The target was an SCP2 domain-containing protein from Chloroflexota.

Target sequence: MSIPFPSDAWIKAMMEDLNQSQAYEEAAKNWEGDFYFVIEPGGSLDHTVILYMDLWHGKCREAYEVKDPEARQPAFWLSGPVQTWKKVMTRQLDPIQAMMTGQLRLRGNMAMVMKNVRAAKELVESCTRIPTIFPV

Starting nanobody, numbered sequentially along the chain: QVQLVESGGGMVQPGGSLRLSCAASGFTISDSLLSWVRRAPGKGPEWVSDIQGNTGDAWYADSVKGRFTISRDNAKNTLYLQMNSLKPEDTALYYCARLSIEGDEVTEHWGQGTQVTVSS

The two are predicted to dock like this:
Amino acid sequence: MSIPFPSDAWIKAMMEDLNQSQAYEEAAKNWEGDFYFVIEPGGSLDHTVILYMDLWHGKCREAYEVKDPEARQPAFWLSGPVQTWKKVMTRQLDPIQAMMTGQLRLRGNMAMVMKNVRAAKELVESCTRIPTIFPV
Amino acid sequence: QVQLVESGGGMVQPGGSLRLSCAASGFTISDSLLSWVRRAPGKGPEWVSDIQGNTGDAWYADSVKGRFTISRDNAKNTLYLQMNSLKPEDTALYYCARLSIEGDEVTEHWGQGTQVTVSS
């Protein structure tokens, strides 16, 4: 049963999968920082969707589709077109390379993200385990 | 060997400006991600800003955005931090740092720091 990306159902499935990942827990053991993932329109997606994840010490403590972006001040915002997100989530584009070239635009401490390459790769691995329908 | 040497710190009144420099040797800053990090008395390190040496793309902590500007001069192999509208809470030892990544291995190099004191 495939889940539409981006959606509240999708990011909750991501939280569940990630919290069962021993590889992610180890790689992100010292990580402290929450994210807004900003998915910009493309294909059948006609508006921007923001997904929230509270990533803390190898676990995701909370995840949901954001209705009011001003309700939180996350440590990181990561933005880009849904086509770019699909490439990253299906291993067609390395997430660190996407950030360094501006294909995904990061607001926040880039050096901190760069120090955690293995955690970023495990997040992508988790994405590949979720049966997903993309709008592109 | 990789070396980072900060300079330009000093005492300044609130509202004043300072420009910090970080002279790099043993590597080329155009190939690196470089950072300013500060440590206030009795506190842990606080990230200030990053710059990608080859593109000049920059990132800032919310507490300094609009007041501080990170930049670099690849020809001089030097990183800068322009600090304007300084506040007493900006008082700290300021370090520059270089992040190097090969595969999954991360190496950090740090300078010795330069003291910035903002007081009346």
């Amino acid at each position: 049963m495939s889940i539409p990306f981006p959606s509240d159902a999708w990011i909750k499935a991501m939280m569940e999968d990630l919290n069962q990942s021993q590889a992610y827990e180890e790689a992100a053991k010292n990580w402290e920082g929450d994210f807004y993932f900003v998915i910009e329109p493309g294909g059948s997606l006609d508006h921007t969707v923001i997904l929230y994840m509270d990533l803390w010490h190898g676990k995701c403590r909370e995840a949901y589709e954001v209705k009011d972006p001003e309700a939180r001040q996350p440590a990181f915002w990561l933005s880009g077109p849904v086509q770019t997100w699909k490439k990253v989530m299906t291993r067609q584009l390395d997430p660190i390379q996407a950030m360094m070239t501006g294909q995904l635009r990061l607001r926040g401490n880039m050096a901190m993200v760069m120090k955690n390459v293995r955690a970023a790769k495990e997040l992508v691995e988790s994405c590949t385990r979720i049966p997903t329908i993309f709008p592109v | 060997q990789v070396q980072l040497v900060e300079s330009g710190g000093g005492m300044v009144q609130p509202g004043g400006s300072l420009r910090l420099s970080c002279a790099a040797s043993g590597f080329t800053i155009s190939d690196s991600l470089l950072s300013w990090v500060r440590r206030a008395p009795g506190k842990g390190p606080e990230w200030v800003s990053d710059i990608q040496g080859n593109t000049g793309d920059a990132w800032y902590a919310d507490s300094v955005k609009g007041r501080f500007t990170i930049s670099r001069d690849n020809a001089k192999n030097t990183l800068y931090l322009q600090m304007n509208s300084l506040k007493p809470e900006d008082t700290a030892l300021y370090y520059c740092a270089r992040l190097s990544i090969e595969g999954d291995e991360v190496t950090e190099h740090w300078g010795q720091g330069t003291q910035v004191t903002v007081s009346s």

All structures and effects reported here were predicted computationally, not measured.

In the first trial, the binder carrying I101Y was predicted to bind far more favorably than the starting design. Ile101, in CDR3, had rested against target Met114. The tyrosine instead hydrogen-bonded to target Asp94 and packed against Asp94, Ile96, Gln97 and Val117, a mixed surface that plausibly suited an aromatic ring with a polar tip. The pose shifted as well: framework Trp47 moved from target Gly108 and Asn109 to Ala111 and Lys115, and binder Asn54 gained a hydrogen bond to the backbone of target Met100. This variant became the reference, the design on which further mutations were made and judged.

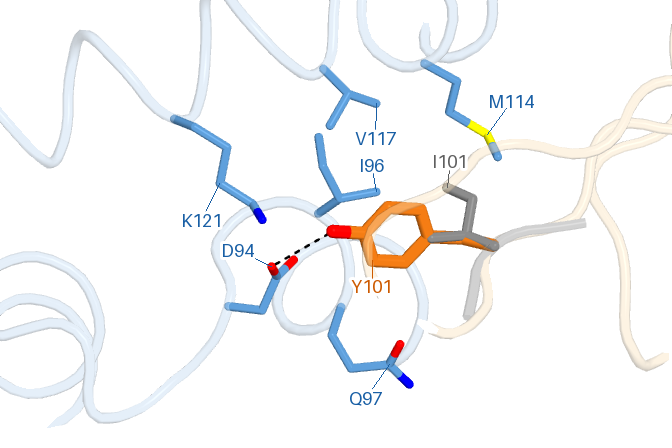
I101Y near target Asp94, Ile96, Gln97, Met114 and Val117, with the old side chain in gray, the new one in orange and target residues in blue. Each close-up shows one of several predicted models, with close polar atoms joined by dashes; the discussion ignores those that don't recur across predictions.

The Q52R/L99D variant was assessed next, and its computed binding was far weaker than that of the reference. Gln52 in CDR2 had only grazed target Met99, Met100 and Met110, while Leu99 in CDR3 had lain against target Ala111 and Met114. The variant could not be placed reliably on the target. Both mutations brought charge to largely nonpolar surroundings, a likely cost, although their effects could not be separated.

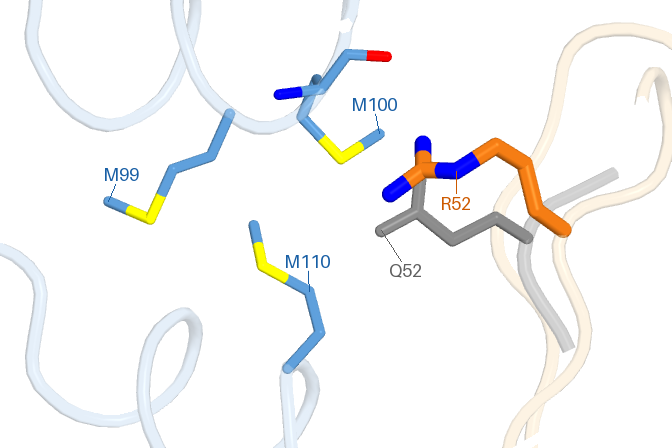
Q52R beside target Met99, Met100 and Met110.

The CDR3 mutation V106L greatly weakened predicted binding. Val106 had contacted target Met114, and with leucine no dependable pose emerged. Since both side chains are aliphatic, the position appeared sensitive to size or branching.

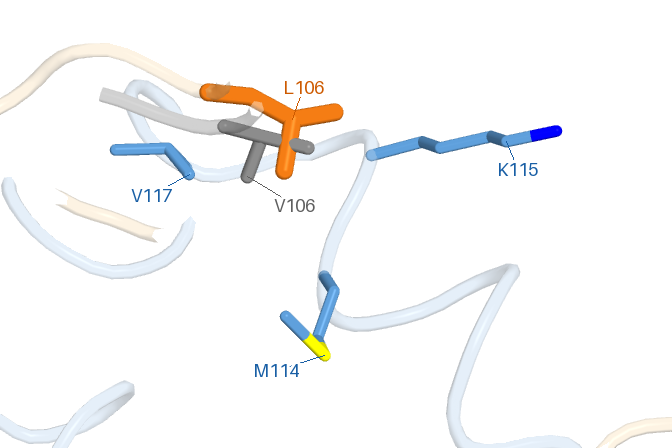
V106L with target Met114, Lys115 and Val117.

When D104N/E108A was introduced into the reference, modelled binding fell sharply. These CDR3 carboxylates had formed salt bridges, Asp104 with target Lys121 and Glu108 with target Lys115, and without them the binder's placement was uncertain. Losing these pairings probably outweighed any relief of repulsion between Asp104 and the nearby target Asp94, but neither mutation was tested alone.

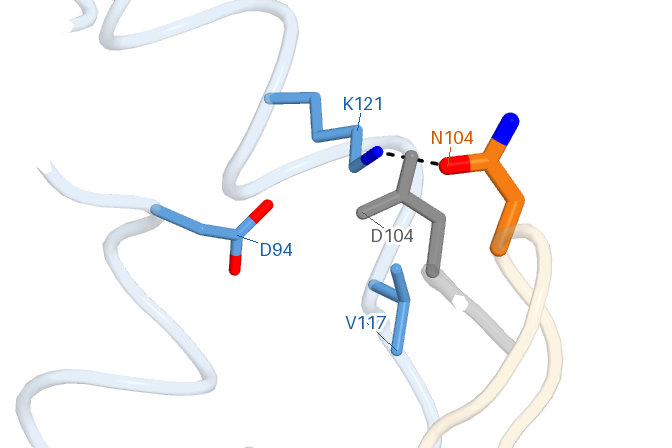
D104N with target Asp94, Val117 and Lys121.

For Y101F/D104T, the predicted effect on binding was strongly unfavorable. Phe101, lacking the hydroxyl, gave up the tyrosine's site around target Asp94 and settled on Met114, while Thr104 kept no lasting contact in place of the salt bridge to target Lys121. The pose shifted, returning binder Trp47 to target Gly108 and Asn109. The resemblance to the starting design suggested that the hydroxyl helped hold the reference pose, though the lost charge may also have contributed.

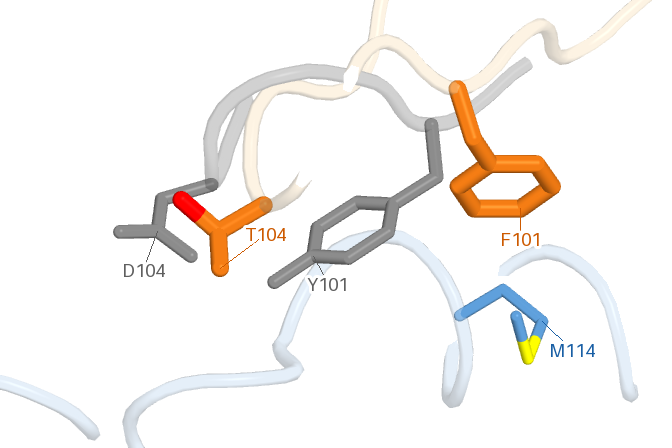
Y101F/D104T with target Met114, the old binder superposed on the new pose.

S30G/G53P, compared with the reference, produced tighter computed binding. Gly53 in CDR2 had made no stable contact, whereas the proline lay against target Met100 and Met110, whose flexible nonpolar side chains could accommodate its ring. Neighboring Gln52 gained a hydrogen bond to the backbone of target Leu106 and packing with Met110, and binder Trp47 exchanged target Ala111 and Lys115 for Asn109. Position 30 in CDR1 had no persistent contact in either form, making proline the likelier contributor, although this was not isolated. Both mutations entered the reference.

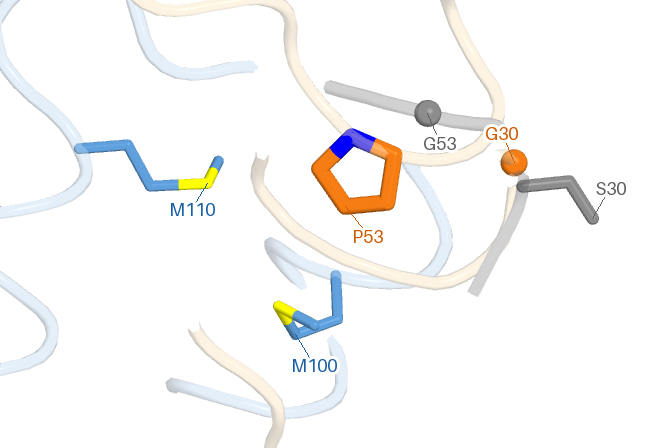
S30G/G53P with target Met100 and Met110, the old binder superposed on the new pose.

Computationally, the binder carrying V106F bound far less favorably than this new reference. The phenylalanine lay against target Lys115 instead of Met114, and a salt bridge gained between binder Glu108 and that lysine did not compensate. Together with V106L, this suggested that position 106 needed a compact side chain.

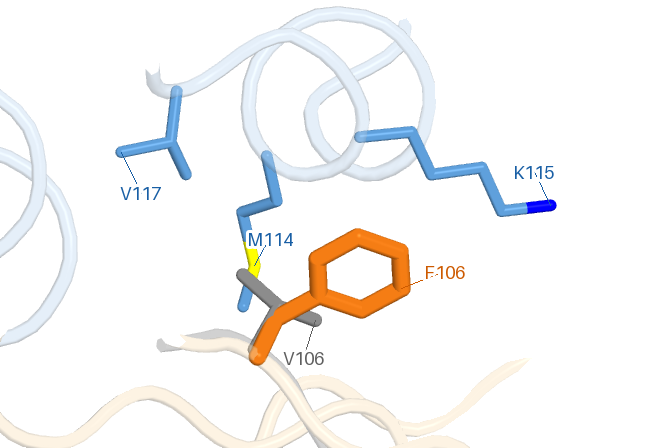
V106F with target Met114, Lys115 and Val117.

The N54V variant showed predicted binding on par with the reference and was not retained. Valine at this CDR2 position preserved the contact with target Thr101 but lost the asparagine's hydrogen bond to the backbone of target Met100. That bond apparently contributed little net benefit, or nonpolar packing made up for it.

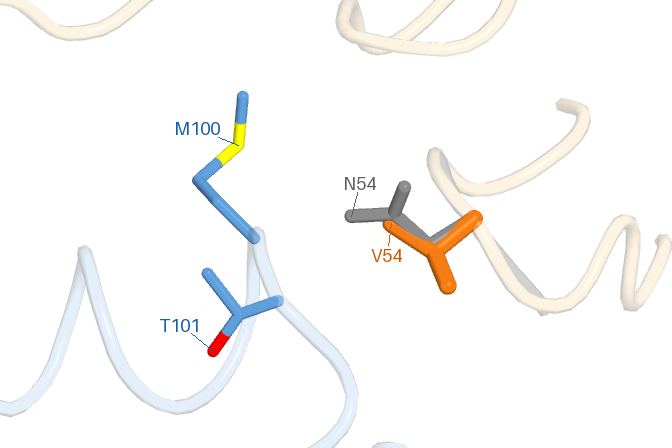
N54V beside target Met100 and Thr101.

The conservative CDR3 mutation D104E left modelled binding about where it was, and the reference kept its aspartate. Glutamate maintained the salt bridge with target Lys121 and added packing against it, while remaining near the like charge of target Asp94. The negative charge thus seemed to matter more than side-chain length.

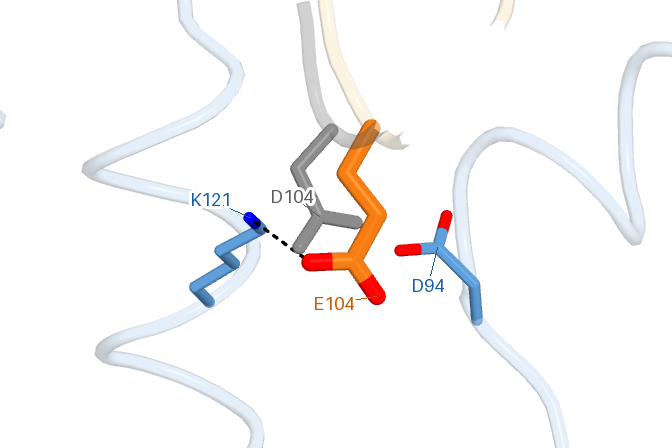
D104E with target Asp94 and Lys121.

When W59R was introduced into the reference, predicted binding was weakened. Trp59 in CDR2 had covered the target loop at Arg107 and Gly108, whereas the arginine contacted target Met110. Binder Gln52 also left target Leu106 and Met110 to bond with the backbone of Met99 and Met100. A broad, neutral indole probably fitted this loop better than a flexible cation, particularly given the charge on Arg107.

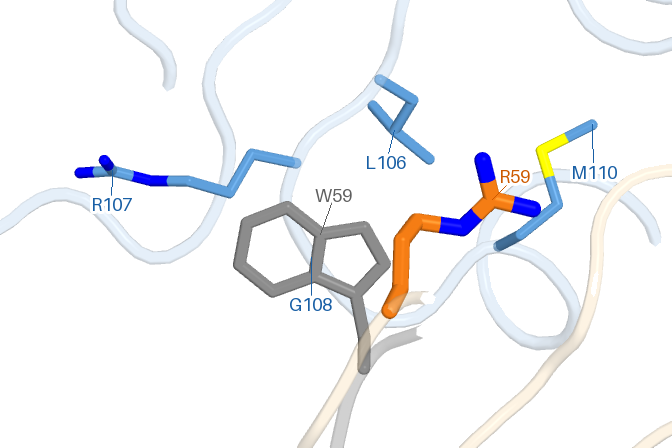
W59R with target Leu106, Arg107, Gly108 and Met110.

For N54I, the computed effect on binding was essentially null, so Asn54 stayed. Like valine, isoleucine contacted target Thr101 without the hydrogen bond to the Met100 backbone, supporting the view that this position tolerated a branched nonpolar residue as readily as an amide.

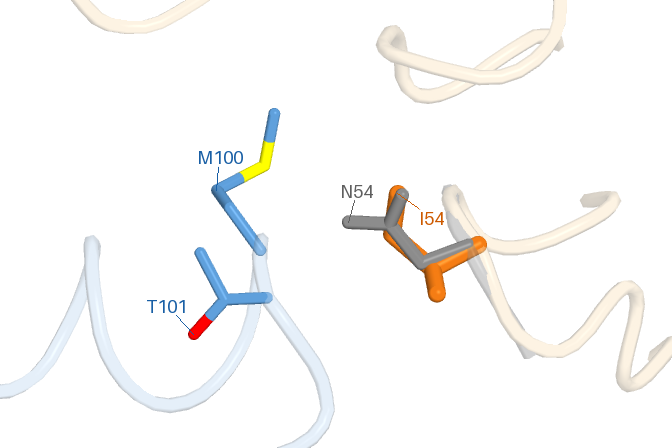
N54I beside target Met100 and Thr101.

L33K, set against the reference, produced looser predicted binding. Leu33 in CDR1 had sat against target Met110, Ala111 and Met114. Lysine kept those partners and also reached target Met100, while binder Trp47 and Trp59 rearranged their contacts. The cost of partly burying a charge among methionines presumably exceeded the value of the wider contact.

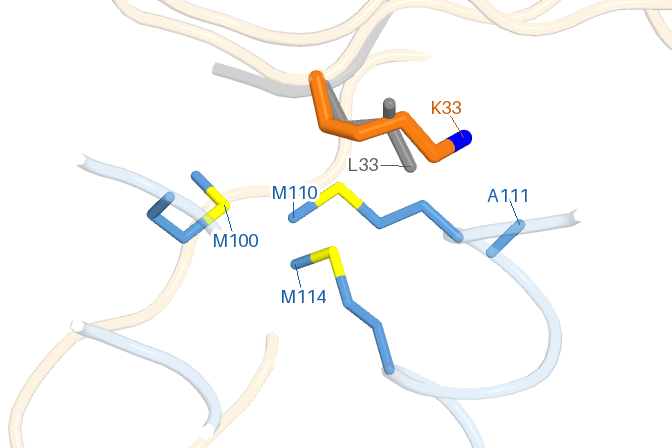
L33K with target Met100, Met110, Ala111 and Met114.

In the calculations, the binder carrying Y101Q bound less favorably than the reference. Glutamine preserved the hydrogen bond to target Asp94 and the contact with Ile96, but lost the ring's packing against Asp94, Gln97, Met100 and Val117. New contacts from binder Val106 to target Val117 and from binder Glu108 to target Lys115 did not offset this. The hydrogen bond alone therefore seemed insufficient to replace tyrosine.

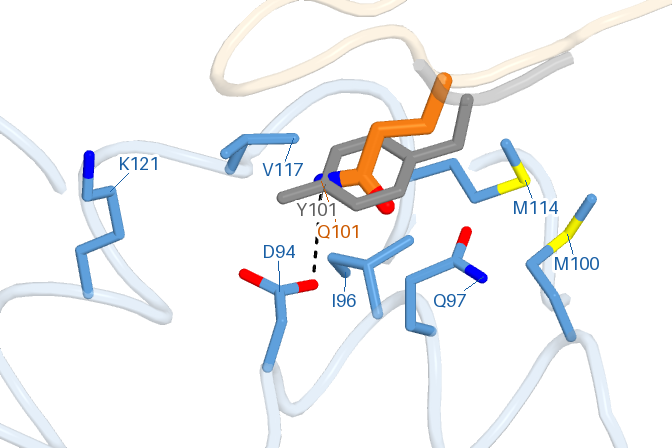
Y101Q with target Asp94, Ile96, Gln97, Met100 and Val117.

The L33F/D50Y variant followed, and its expected binding was much weaker than that of the reference. Phe33 contacted target Met100 and Met110 but no longer Ala111 or Met114. In CDR2, Asp50 had hydrogen-bonded to the backbone of target Met110; Tyr50 packed against that residue and bonded to the backbone of target Gly108 instead. Binder Gln52 also lost its hold on target Leu106 and Met110. The added rings may have crowded this region, though neither could be blamed individually.

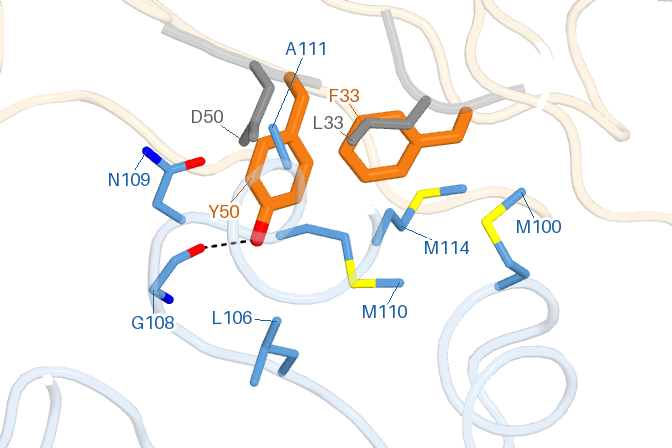
L33F/D50Y with target Met100, Gly108, Met110, Ala111 and Met114.

The CDR2 mutation A58I strengthened predicted binding and was carried into the reference. Neither alanine nor isoleucine made sustained contact with the target, so direct contacts did not explain the gain. Elsewhere, binder Trp47 moved from target Asn109 to Ala111, Met112 and Lys115, and binder Trp59 released target Arg107. The larger side chain may have acted indirectly by repositioning these tryptophans.

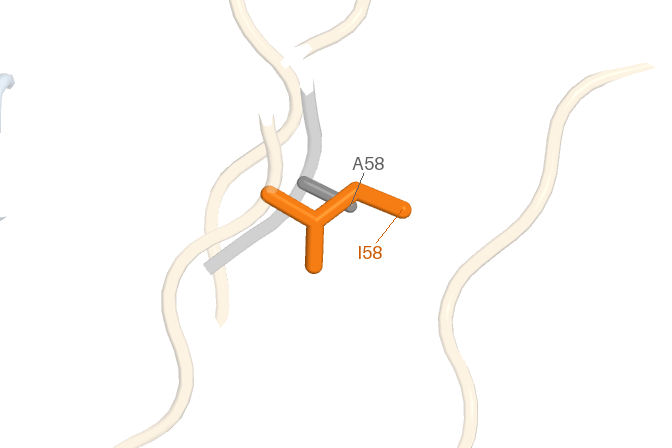
A58I in the binder, with no target residue near enough to be drawn.

When L33M/S35R was introduced into the updated reference, modelled binding was greatly weakened. Of the leucine's partners, Met33 retained only target Met110, and Arg35, also in CDR1, merely brushed target Ala111, as the serine had. Binder Trp47 lost target Ala111, Met112 and Lys115, although Trp59 gained a hydrogen bond to the backbone of target Gly108. A bulky charge without a partner may have disturbed the packing, but its effect was confounded with that of the methionine.

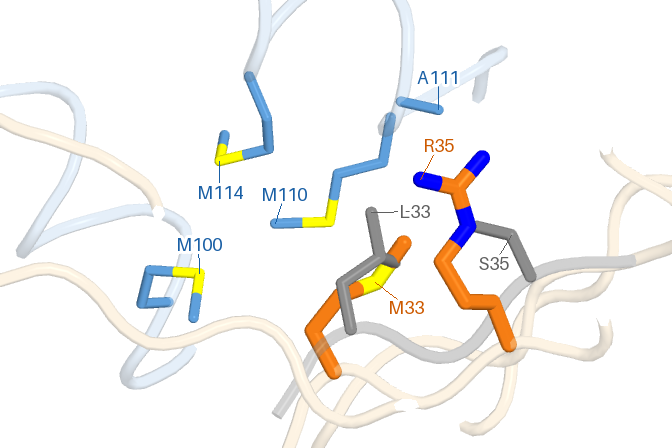
L33M/S35R with target Met100, Met110, Ala111 and Met114.

For D31R, the predicted effect on binding was negligible, and the reference was unchanged. Both aspartate and arginine at this CDR1 position made only glancing contact with target Met100, consistent with a peripheral site where even charge reversal mattered little.

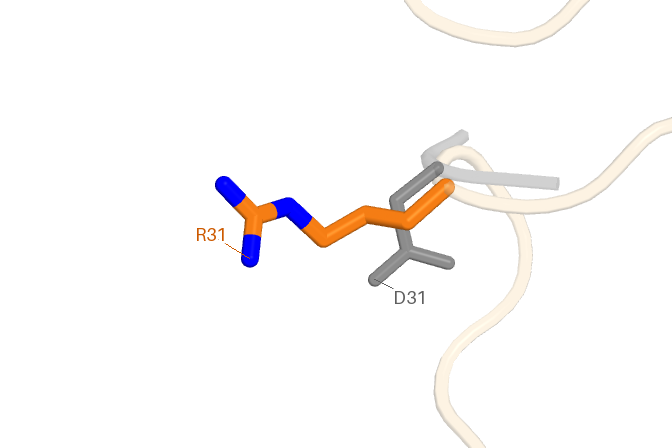
D31R in the binder, with no target residue near enough to be drawn.

The best design overall carried S30G/G53P/A58I/I101Y. It was predicted to bind far better than the starting design, and its interface was modelled with confidence.

Final sequence: QVQLVESGGGMVQPGGSLRLSCAASGFTIGDSLLSWVRRAPGKGPEWVSDIQPNTGDIWYADSVKGRFTISRDNAKNTLYLQMNSLKPEDTALYYCARLSYEGDEVTEHWGQGTQVTVSS

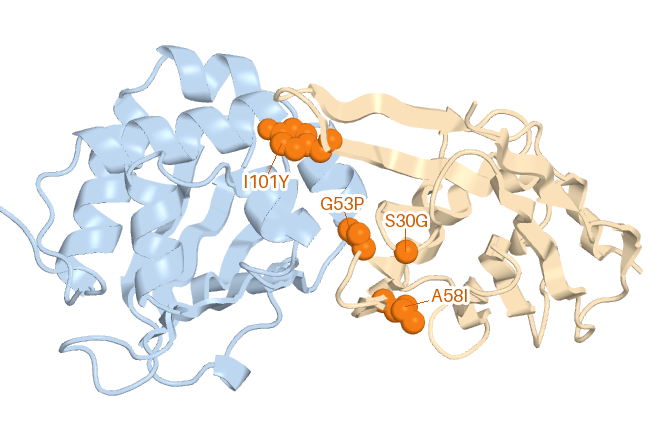
The whole final complex, with the target in pale blue, the binder in pale orange and side chains differing from the start as orange spheres.

Taken together, the predictions favored a binder that covered the target's methionine-rich helical surface with closely fitting nonpolar side chains: Leu33, Leu99 and Val106 around target Met114, with the leucines also on Ala111, and Pro53 against target Met100. Binder Trp47 extended this packing to target Met112 and Lys115, perhaps aided by Ile58, while Trp59 covered the target loop at Gly108 and Asn109. The clearest preference was for tyrosine at binder position 101, which combined ring packing with a hydrogen bond to target Asp94. Binder Asp50 and Gln52 supplied hydrogen bonds to the target backbone, and acidic residues at 104 and 108 paired with target Lys121 and Lys115, with either acid serving at 104. Binder positions 31 and 54 tolerated the substitutions tried. The predictions disfavored enlarging Val106, replacing Tyr101, and placing a positive charge at 33 or 59. On the less direct evidence of paired mutations, they also argued against adding charge at 35, 52 or 99, placing aromatic rings at both 33 and 50, and neutralizing the acids at 104 and 108.